Nanobody substitutions against a Flavobacterium HAD hydrolase-like protein

The target, a HAD hydrolase-like protein from Flavobacterium sp. (possibly a single domain): PNPIIFQHALDLAQAQKENSIMIGDCLEADVQGALDFGIDAVFFNPNKEISPKGIIEINHLLALKNYL

The starting nanobody (VHH): QVQLQESGGGLVQAGGSLKLSCTASGLTSSINILGWFRQIARKKREFVASIEISDGSTNYLDSVKGRFIISRDDAKNTLYLQMNSLKPEDTAVYYCAALLFTRVGSGTLIIVYWGQGTQVTVSS

Modelled complex:
Amino acid sequence: PNPIIFQHALDLAQAQKENSIMIGDCLEADVQGALDFGIDAVFFNPNKEISPKGIIEINHLLALKNYL
Amino acid sequence: QVQLQESGGGLVQAGGSLKLSCTASGLTSSINILGWFRQIARKKREFVASIEISDGSTNYLDSVKGRFIISRDDAKNTLYLQMNSLKPEDTAVYYCAALLFTRVGSGTLIIVYWGQGTQVTVSS
């Protein structure tokens, strides 16, 4: 994943990594990309597929409130 | 730039009421959710209530449902939390929050803008 897309989004929002969280259903592009950039990430896994250890996951969006 | 400032906190007896206000500046059409969180000493911040800007739908922490009412006044750019039937366990620092959802690649980046917090203390 290209880190410039994360930095660009933060710059446009005048925001910091510490107040941001990435949610995505693609482990490589969304979740690992954000983690490598230094942003917290949650794997949206509604189908309850097997996921790597150490990745925070949710299977419905209301669960997100527990990670803000 | 989004800036949030809370007011209305204080000391109140159990069973009493307080109304919190959060004045926002810099809100744009890209802000998706306004809400209240609270932090009890030495615990993680917990969700209290939210209102979706697009349709006004609300969501509440189960333990405050029926006692707290979130609302907004668009003309004043102000978010409110009416807190009724307060209990000592409601004692916390209350934070106003604005959530911006933005697309990054195939995922969604959620950016949270926080206020500085206002103390609510409920005495027994």

The site combines the target's Ser20–Gly24 strand with nearby helices and loops. The binder's CDR3 pairs backbone to backbone with target Asn19, Ile21 and Ile23, while framework Phe37 and Phe47 rest on target Leu68 and Lys65. Numbering is sequential along each chain, not an antibody scheme.

All structures and binding effects here are computed, with no experimental measurements. Each design is compared with the baseline, the best design up to that point. Substitutions are in the binder's CDR3 unless noted.

The first design combines I110V, I111V and Y113F. Ile110 lies against target Ile21, Ile23 and Leu64, Ile111 against Ala15, and Tyr113 hydrogen-bonds to the Ala13 backbone. The predicted effect is to improve binding, and all three substitutions enter the baseline. The valines keep the isoleucines' contacts, while Phe113 loses the hydrogen bond. Binder Leu100 now reaches target Ala13, Leu109 reaches Ala9, and Val112 adds a backbone hydrogen bond to Asn19. Smaller side chains may let the loop settle closer, though no substitution can be credited alone.

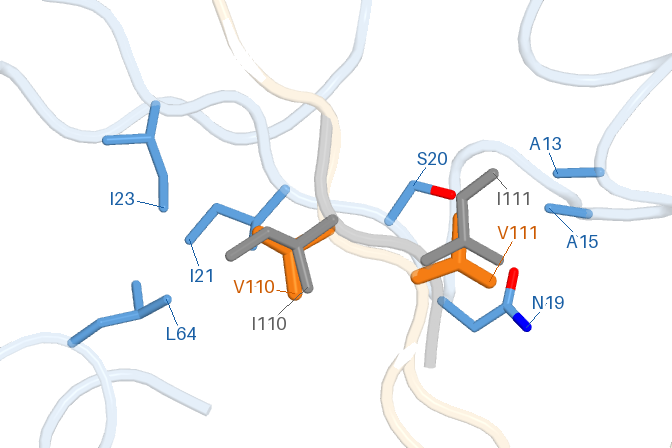
I110V and I111V near target Ala15, Ile21, Ile23 and Leu64, with old side chains gray, new ones orange and target residues blue. Here and below, any dashes link polar atoms that lie close in one sampled model; some don't hold up in repeat predictions, and the text doesn't count them.

V112T changes a residue that bonds through its backbone to target Asn19 and touches Leu68. Set against the baseline, the variant is a stronger predicted binder, and it is carried forward. Thr112 keeps the Asn19 bonds but gives up Leu68, so contacts do not explain the gain. Threonine may preserve valine's strand-friendly branched shape while better tolerating water.

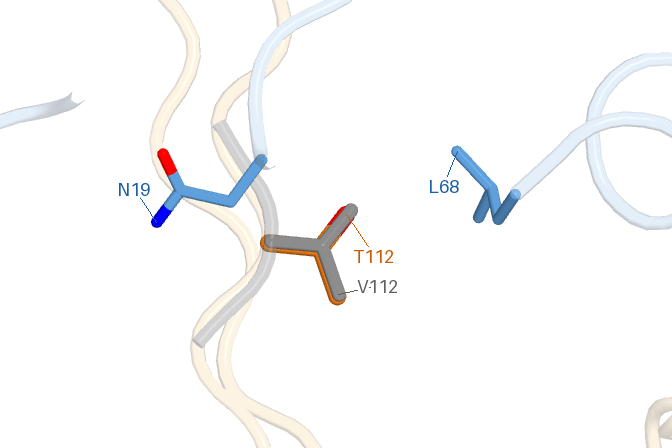
V112T with target Asn19 and Leu68.

L109W replaces a leucine nestled among target Ser20, Met22 and Ile39. According to the prediction, this variant binds far worse than the baseline. No reliable complex emerges, and the likely reason is that the indole ring is too large for leucine's space.

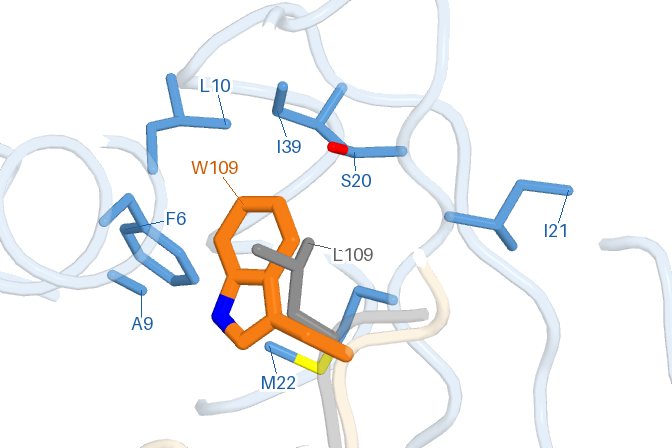
L109W among target Ser20, Met22 and Ile39.

Another design joins L109W to L99Y and V111H, where Leu99 touches target Leu68 and Val111 touches Ala15. The result is a much worse predicted binder, again without a dependable placement. Trp109 alone has this effect, so little can be concluded about its companions.

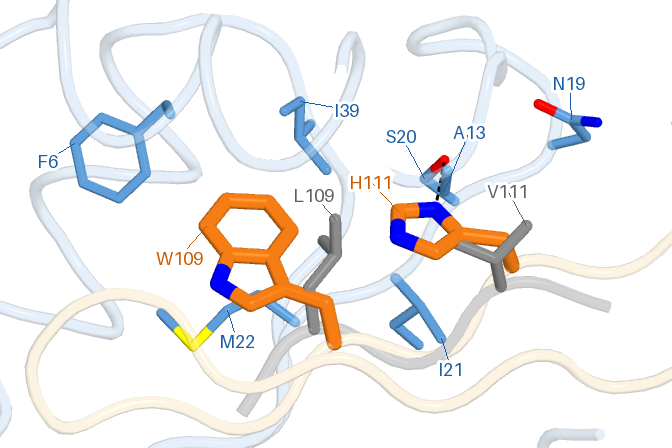
L109W and V111H near target Asn19, Ser20, Met22 and Ile39.

G105F, T108Y and L109N alter a glycine that grazes target Ile5, a threonine paired with the Ile23 backbone, and the leucine against Met22 and Ile39. Together they sharply reduce predicted binding. Phe105 spreads over target Pro1, Ile5, Phe6 and Ala29, and Tyr108 keeps the pairing. Asn109 trades its nonpolar contacts for a hydrogen bond to target Ser20, probably a poor exchange in so greasy a spot. Binder Gly107 also loses its bond to target Asp30.

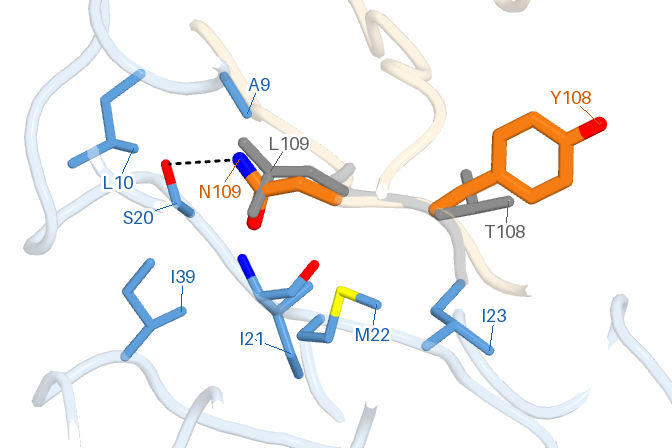
L109N and T108Y near target Ser20, Met22, Ile23 and Ile39.

In the design with L100M, G105L and S106Y, the old residues touch target Ala13, skim Ile5 and hydrogen-bond to Asp30, respectively. This variant is expected to be a weaker binder than the baseline. Met100 keeps Ala13, Leu105 meets Ile5, and Tyr106 covers the surface around Phe6 and Ala29. However, the hydrogen bonds to target Asp30 disappear, and binder Val104 leaves Ile5 and Phe6. The added bulk seems to displace the loop's tip.

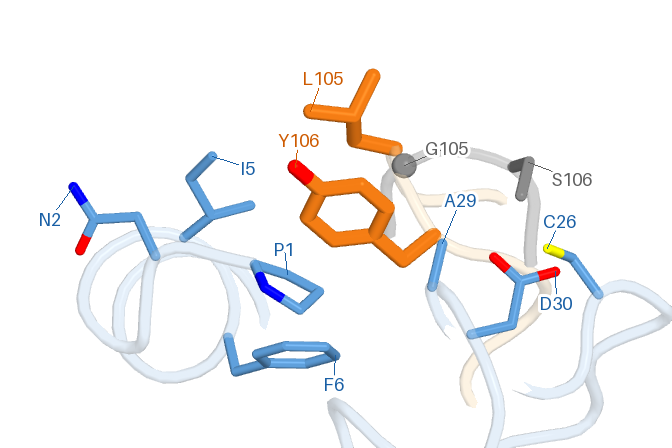
S106Y and G105L near target Ile5, Phe6, Ala29 and Asp30.

G107Y, T108L and V110D change residues whose backbones bond to target Asp30, Ile23 and Ile21, with Val110 also touching Ile23 and Leu64. The model has this variant binding far worse and cannot place it with confidence. Burying a carboxylate among nonpolar residues is a plausible cause, as is crowding at position 107.

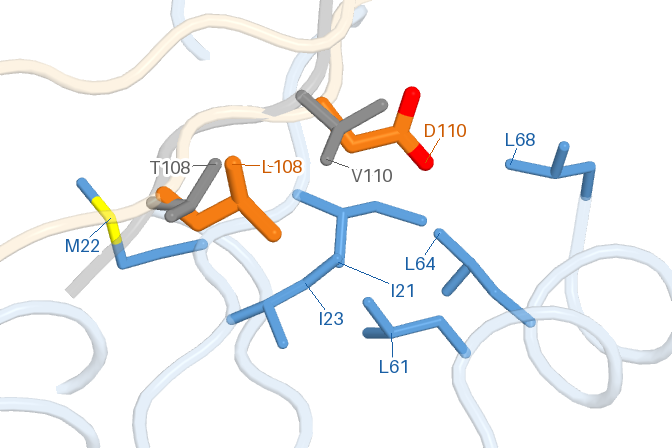
V110D and T108L near target Ile21, Ile23 and Leu64.

G107L, L109V and T112R replace the glycine bonded to target Asp30, the leucine beside Met22 and the threonine paired with Asn19. They give a much poorer predicted binder. Arg112 forms a salt bridge with target Asp40, but Leu107 lacks the Asp30 hydrogen bond, Val109 loses Ser20 and Ile39, and binder Val104 slips off Ile5 and Phe6. The new charge pair apparently cannot repay these losses.

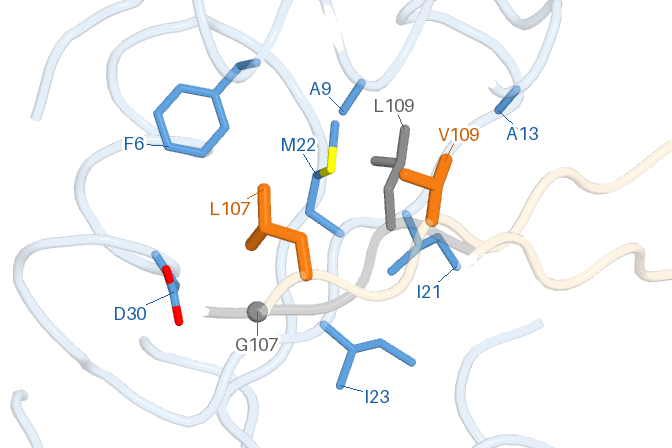
L109V and G107L near target Phe6, Ala9, Met22 and Asp30.

V104Y enlarges a valine seated against target Ile5, Phe6 and Met22. Its computed effect is a large drop in binding. Tyr104 keeps those neighbors, adds Ala9 and hydrogen-bonds to the Phe6 backbone, yet binder Leu109 loses target Ile39. Since positions 104 and 109 share Met22, the ring may nudge the leucine out of place.

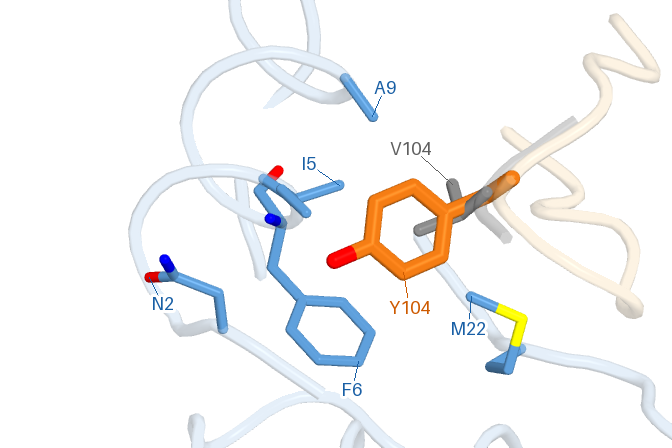
V104Y with target Ile5, Phe6, Ala9 and Met22.

L100W, G107L and T112F modify the residues at target Ala13, Asp30 and Asn19, respectively. Next to the baseline, this is a far weaker predicted binder. Phe112 gains contacts along the target strand, but Trp100 only brushes Ala13. Leu107 loses the Asp30 bond and occupies target Phe6 and Met22, while binder Val104 loses both, along with Ile5. The leucine may be competing for valine's space.

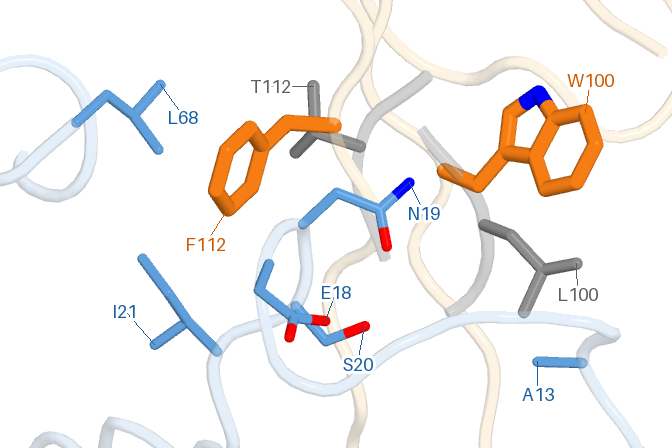
T112F and L100W near target Ala13, Asn19, Ile21 and Leu68.

V104K, V110Y and F113Y replace the valines against target Phe6 and Ile23, and a phenylalanine that skims Ala13, Gln14 and Asn19. The prediction is far worse binding, with no trustworthy arrangement of the chains. A charge in the nonpolar patch at 104 or a ring crowding 110 could each be responsible.

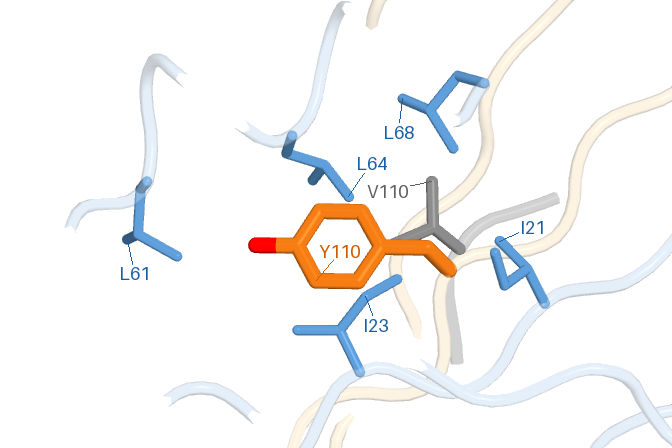
V110Y near target Ile21, Ile23 and Leu64.

L99F, S106L and F113Y change the leucine on target Leu68, the serine bonded to Asp30 and the phenylalanine loosely beside Ala13. The outcome is a much worse predicted binder whose position is unresolved. Leucine cannot supply serine's hydroxyl to Asp30, which may matter, but the substitutions cannot be separated.

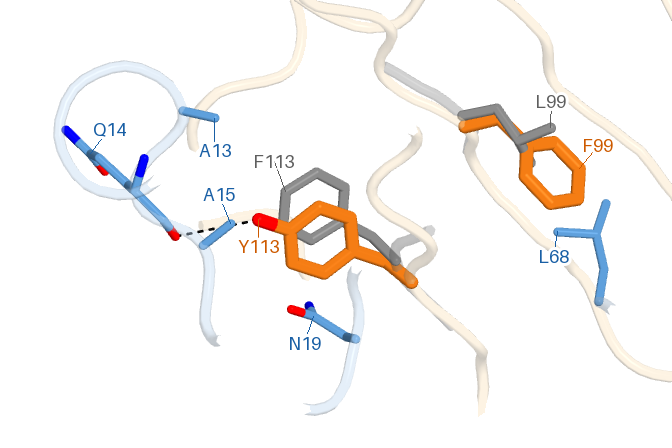
F113Y and L99F near target Ala13, Gln14, Asn19 and Leu68.

V104N, T108L and T112W alter the valine on target Ile5, Phe6 and Met22 and the threonines paired with Ile23 and Asn19. They greatly weaken modelled binding. Backbone pairing survives and Trp112 adds contacts, but Asn104 loses target Ile5 and binder Leu100 leaves Ala13. A polar amide probably suits the nonpolar patch poorly.

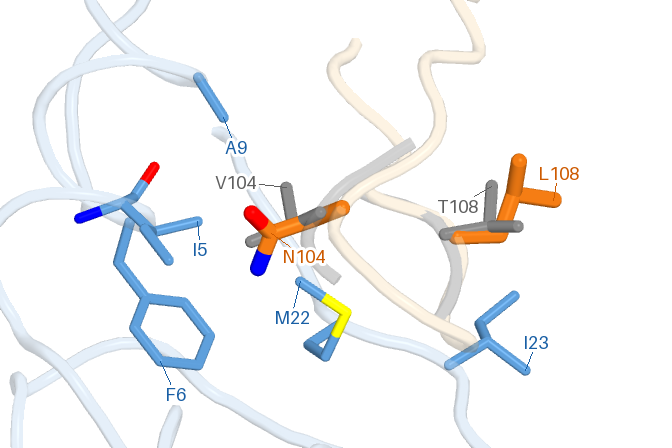
V104N and T108L near target Ile5, Phe6, Met22 and Ile23.

N59Q, in CDR2, comes with L99H and T102V. Asn59 touches target Leu62, Leu99 touches Leu68, and Thr102 has no consistent partner. This variant is predicted to be a stronger binder and becomes the baseline. Gln59 keeps Leu62, His99 only grazes Leu68, and Val102 settles on Ala9, although binder Val110 loses target Leu64. Swapping a hydroxyl for a methyl beside alanine may help, but that substitution is not tested alone.

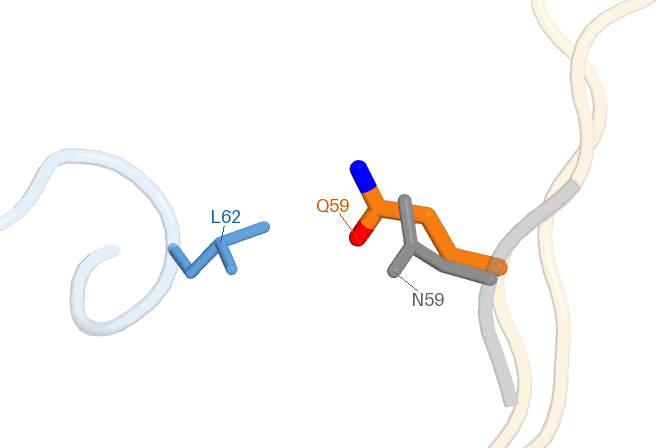
N59Q with target Leu62.

V111Y replaces the valine resting on target Ala15. By the prediction, the variant binds worse than the baseline. Tyr111 extends to target Gln16, Asn19 and Ser20, but binder Leu109 loses Ala9 and Thr112 loses one of its bonds to Asn19. The ring may prop the CDR3 strand away from the target.

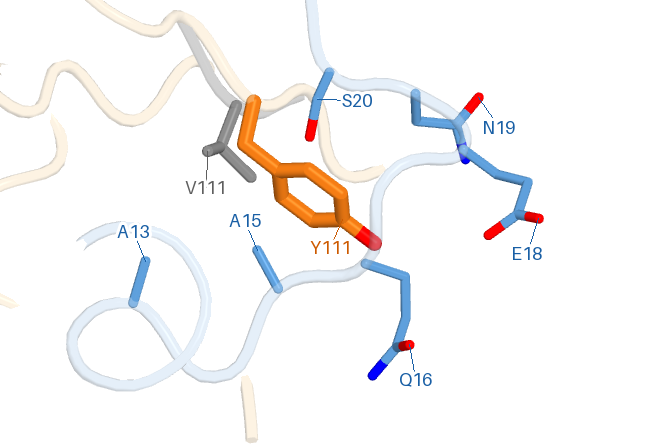
V111Y with target Ala15, Gln16, Asn19 and Ser20.

T28H, in CDR1, accompanies G107K and F113V. Thr28 has no regular target contact, Gly107 bonds to target Asp30, and Phe113 lightly meets Ala13, Gln14 and Asn19. The computed result is a far poorer binder with no settled placement. Lysine might seem a match for Asp30, but there may be no room for it.

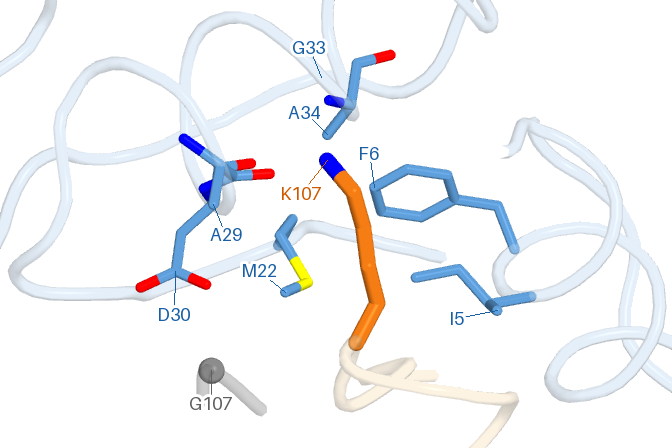
G107K, laid onto the baseline's pose, near target Phe6, Met22 and Asp30.

G107S, V111W and F113W change the glycine at target Asp30, the valine on Ala15 and the phenylalanine near Gln14. Predicted binding falls steeply, and the complex cannot be modelled reliably. Crowding by Trp111 would agree with the V111Y result, though the other substitutions may contribute.

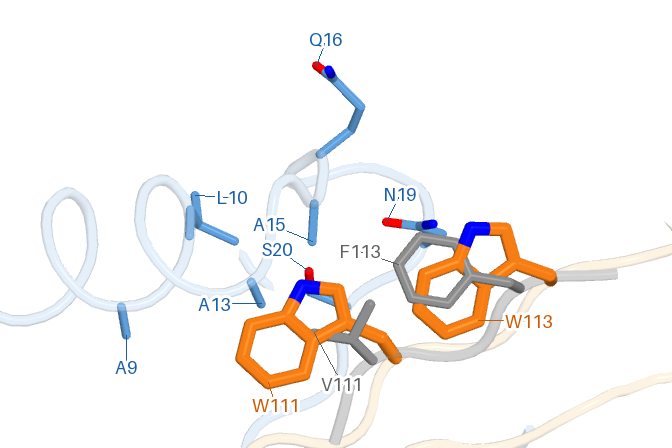
V111W and F113W near target Ala13, Ala15, Gln16 and Asn19.

The best design overall carries N59Q, L99H, T102V, I110V, I111V, V112T and Y113F. It is predicted to bind far better than the starting nanobody, and its modelled interface is moderately confident.

Its sequence: QVQLQESGGGLVQAGGSLKLSCTASGLTSSINILGWFRQIARKKREFVASIEISDGSTQYLDSVKGRFIISRDDAKNTLYLQMNSLKPEDTAVYYCAAHLFVRVGSGTLVVTFWGQGTQVTVSS

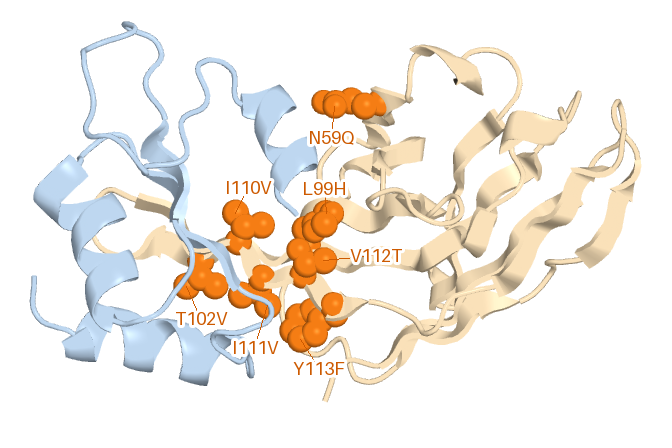
The final complex, with the target pale blue, the binder pale orange and side chains that differ from the start as orange spheres.

The predictions favor a compact CDR3 whose backbone at 108, 110 and 112 pairs with target Ile23, Ile21 and Asn19. Modest aliphatic side chains suit the nonpolar surface, with binder Val104 on target Ile5, Phe6 and Met22, Leu109 between Ala9, Met22 and Ile39, and Val111 on Ala15. Binder Leu100 and Val102 cover target Ala13 and Ala9, and valine at 110 and threonine at 112 complete the favored strand. Binder Ser106 and Gly107 hold target Asp30, and every design replacing either fares worse, though always alongside other substitutions. Outside CDR3, binder Phe37, Phe47 and Gln59 meet target Leu68, Lys65 and Leu62.

The clearest things to avoid are the aromatic rings tried singly at 104, 109 and 111. Combined designs also argue against polar or charged groups at 104, 109 and 110. In these predictions, new contacts seldom pay when they dislodge the ones the loop already makes.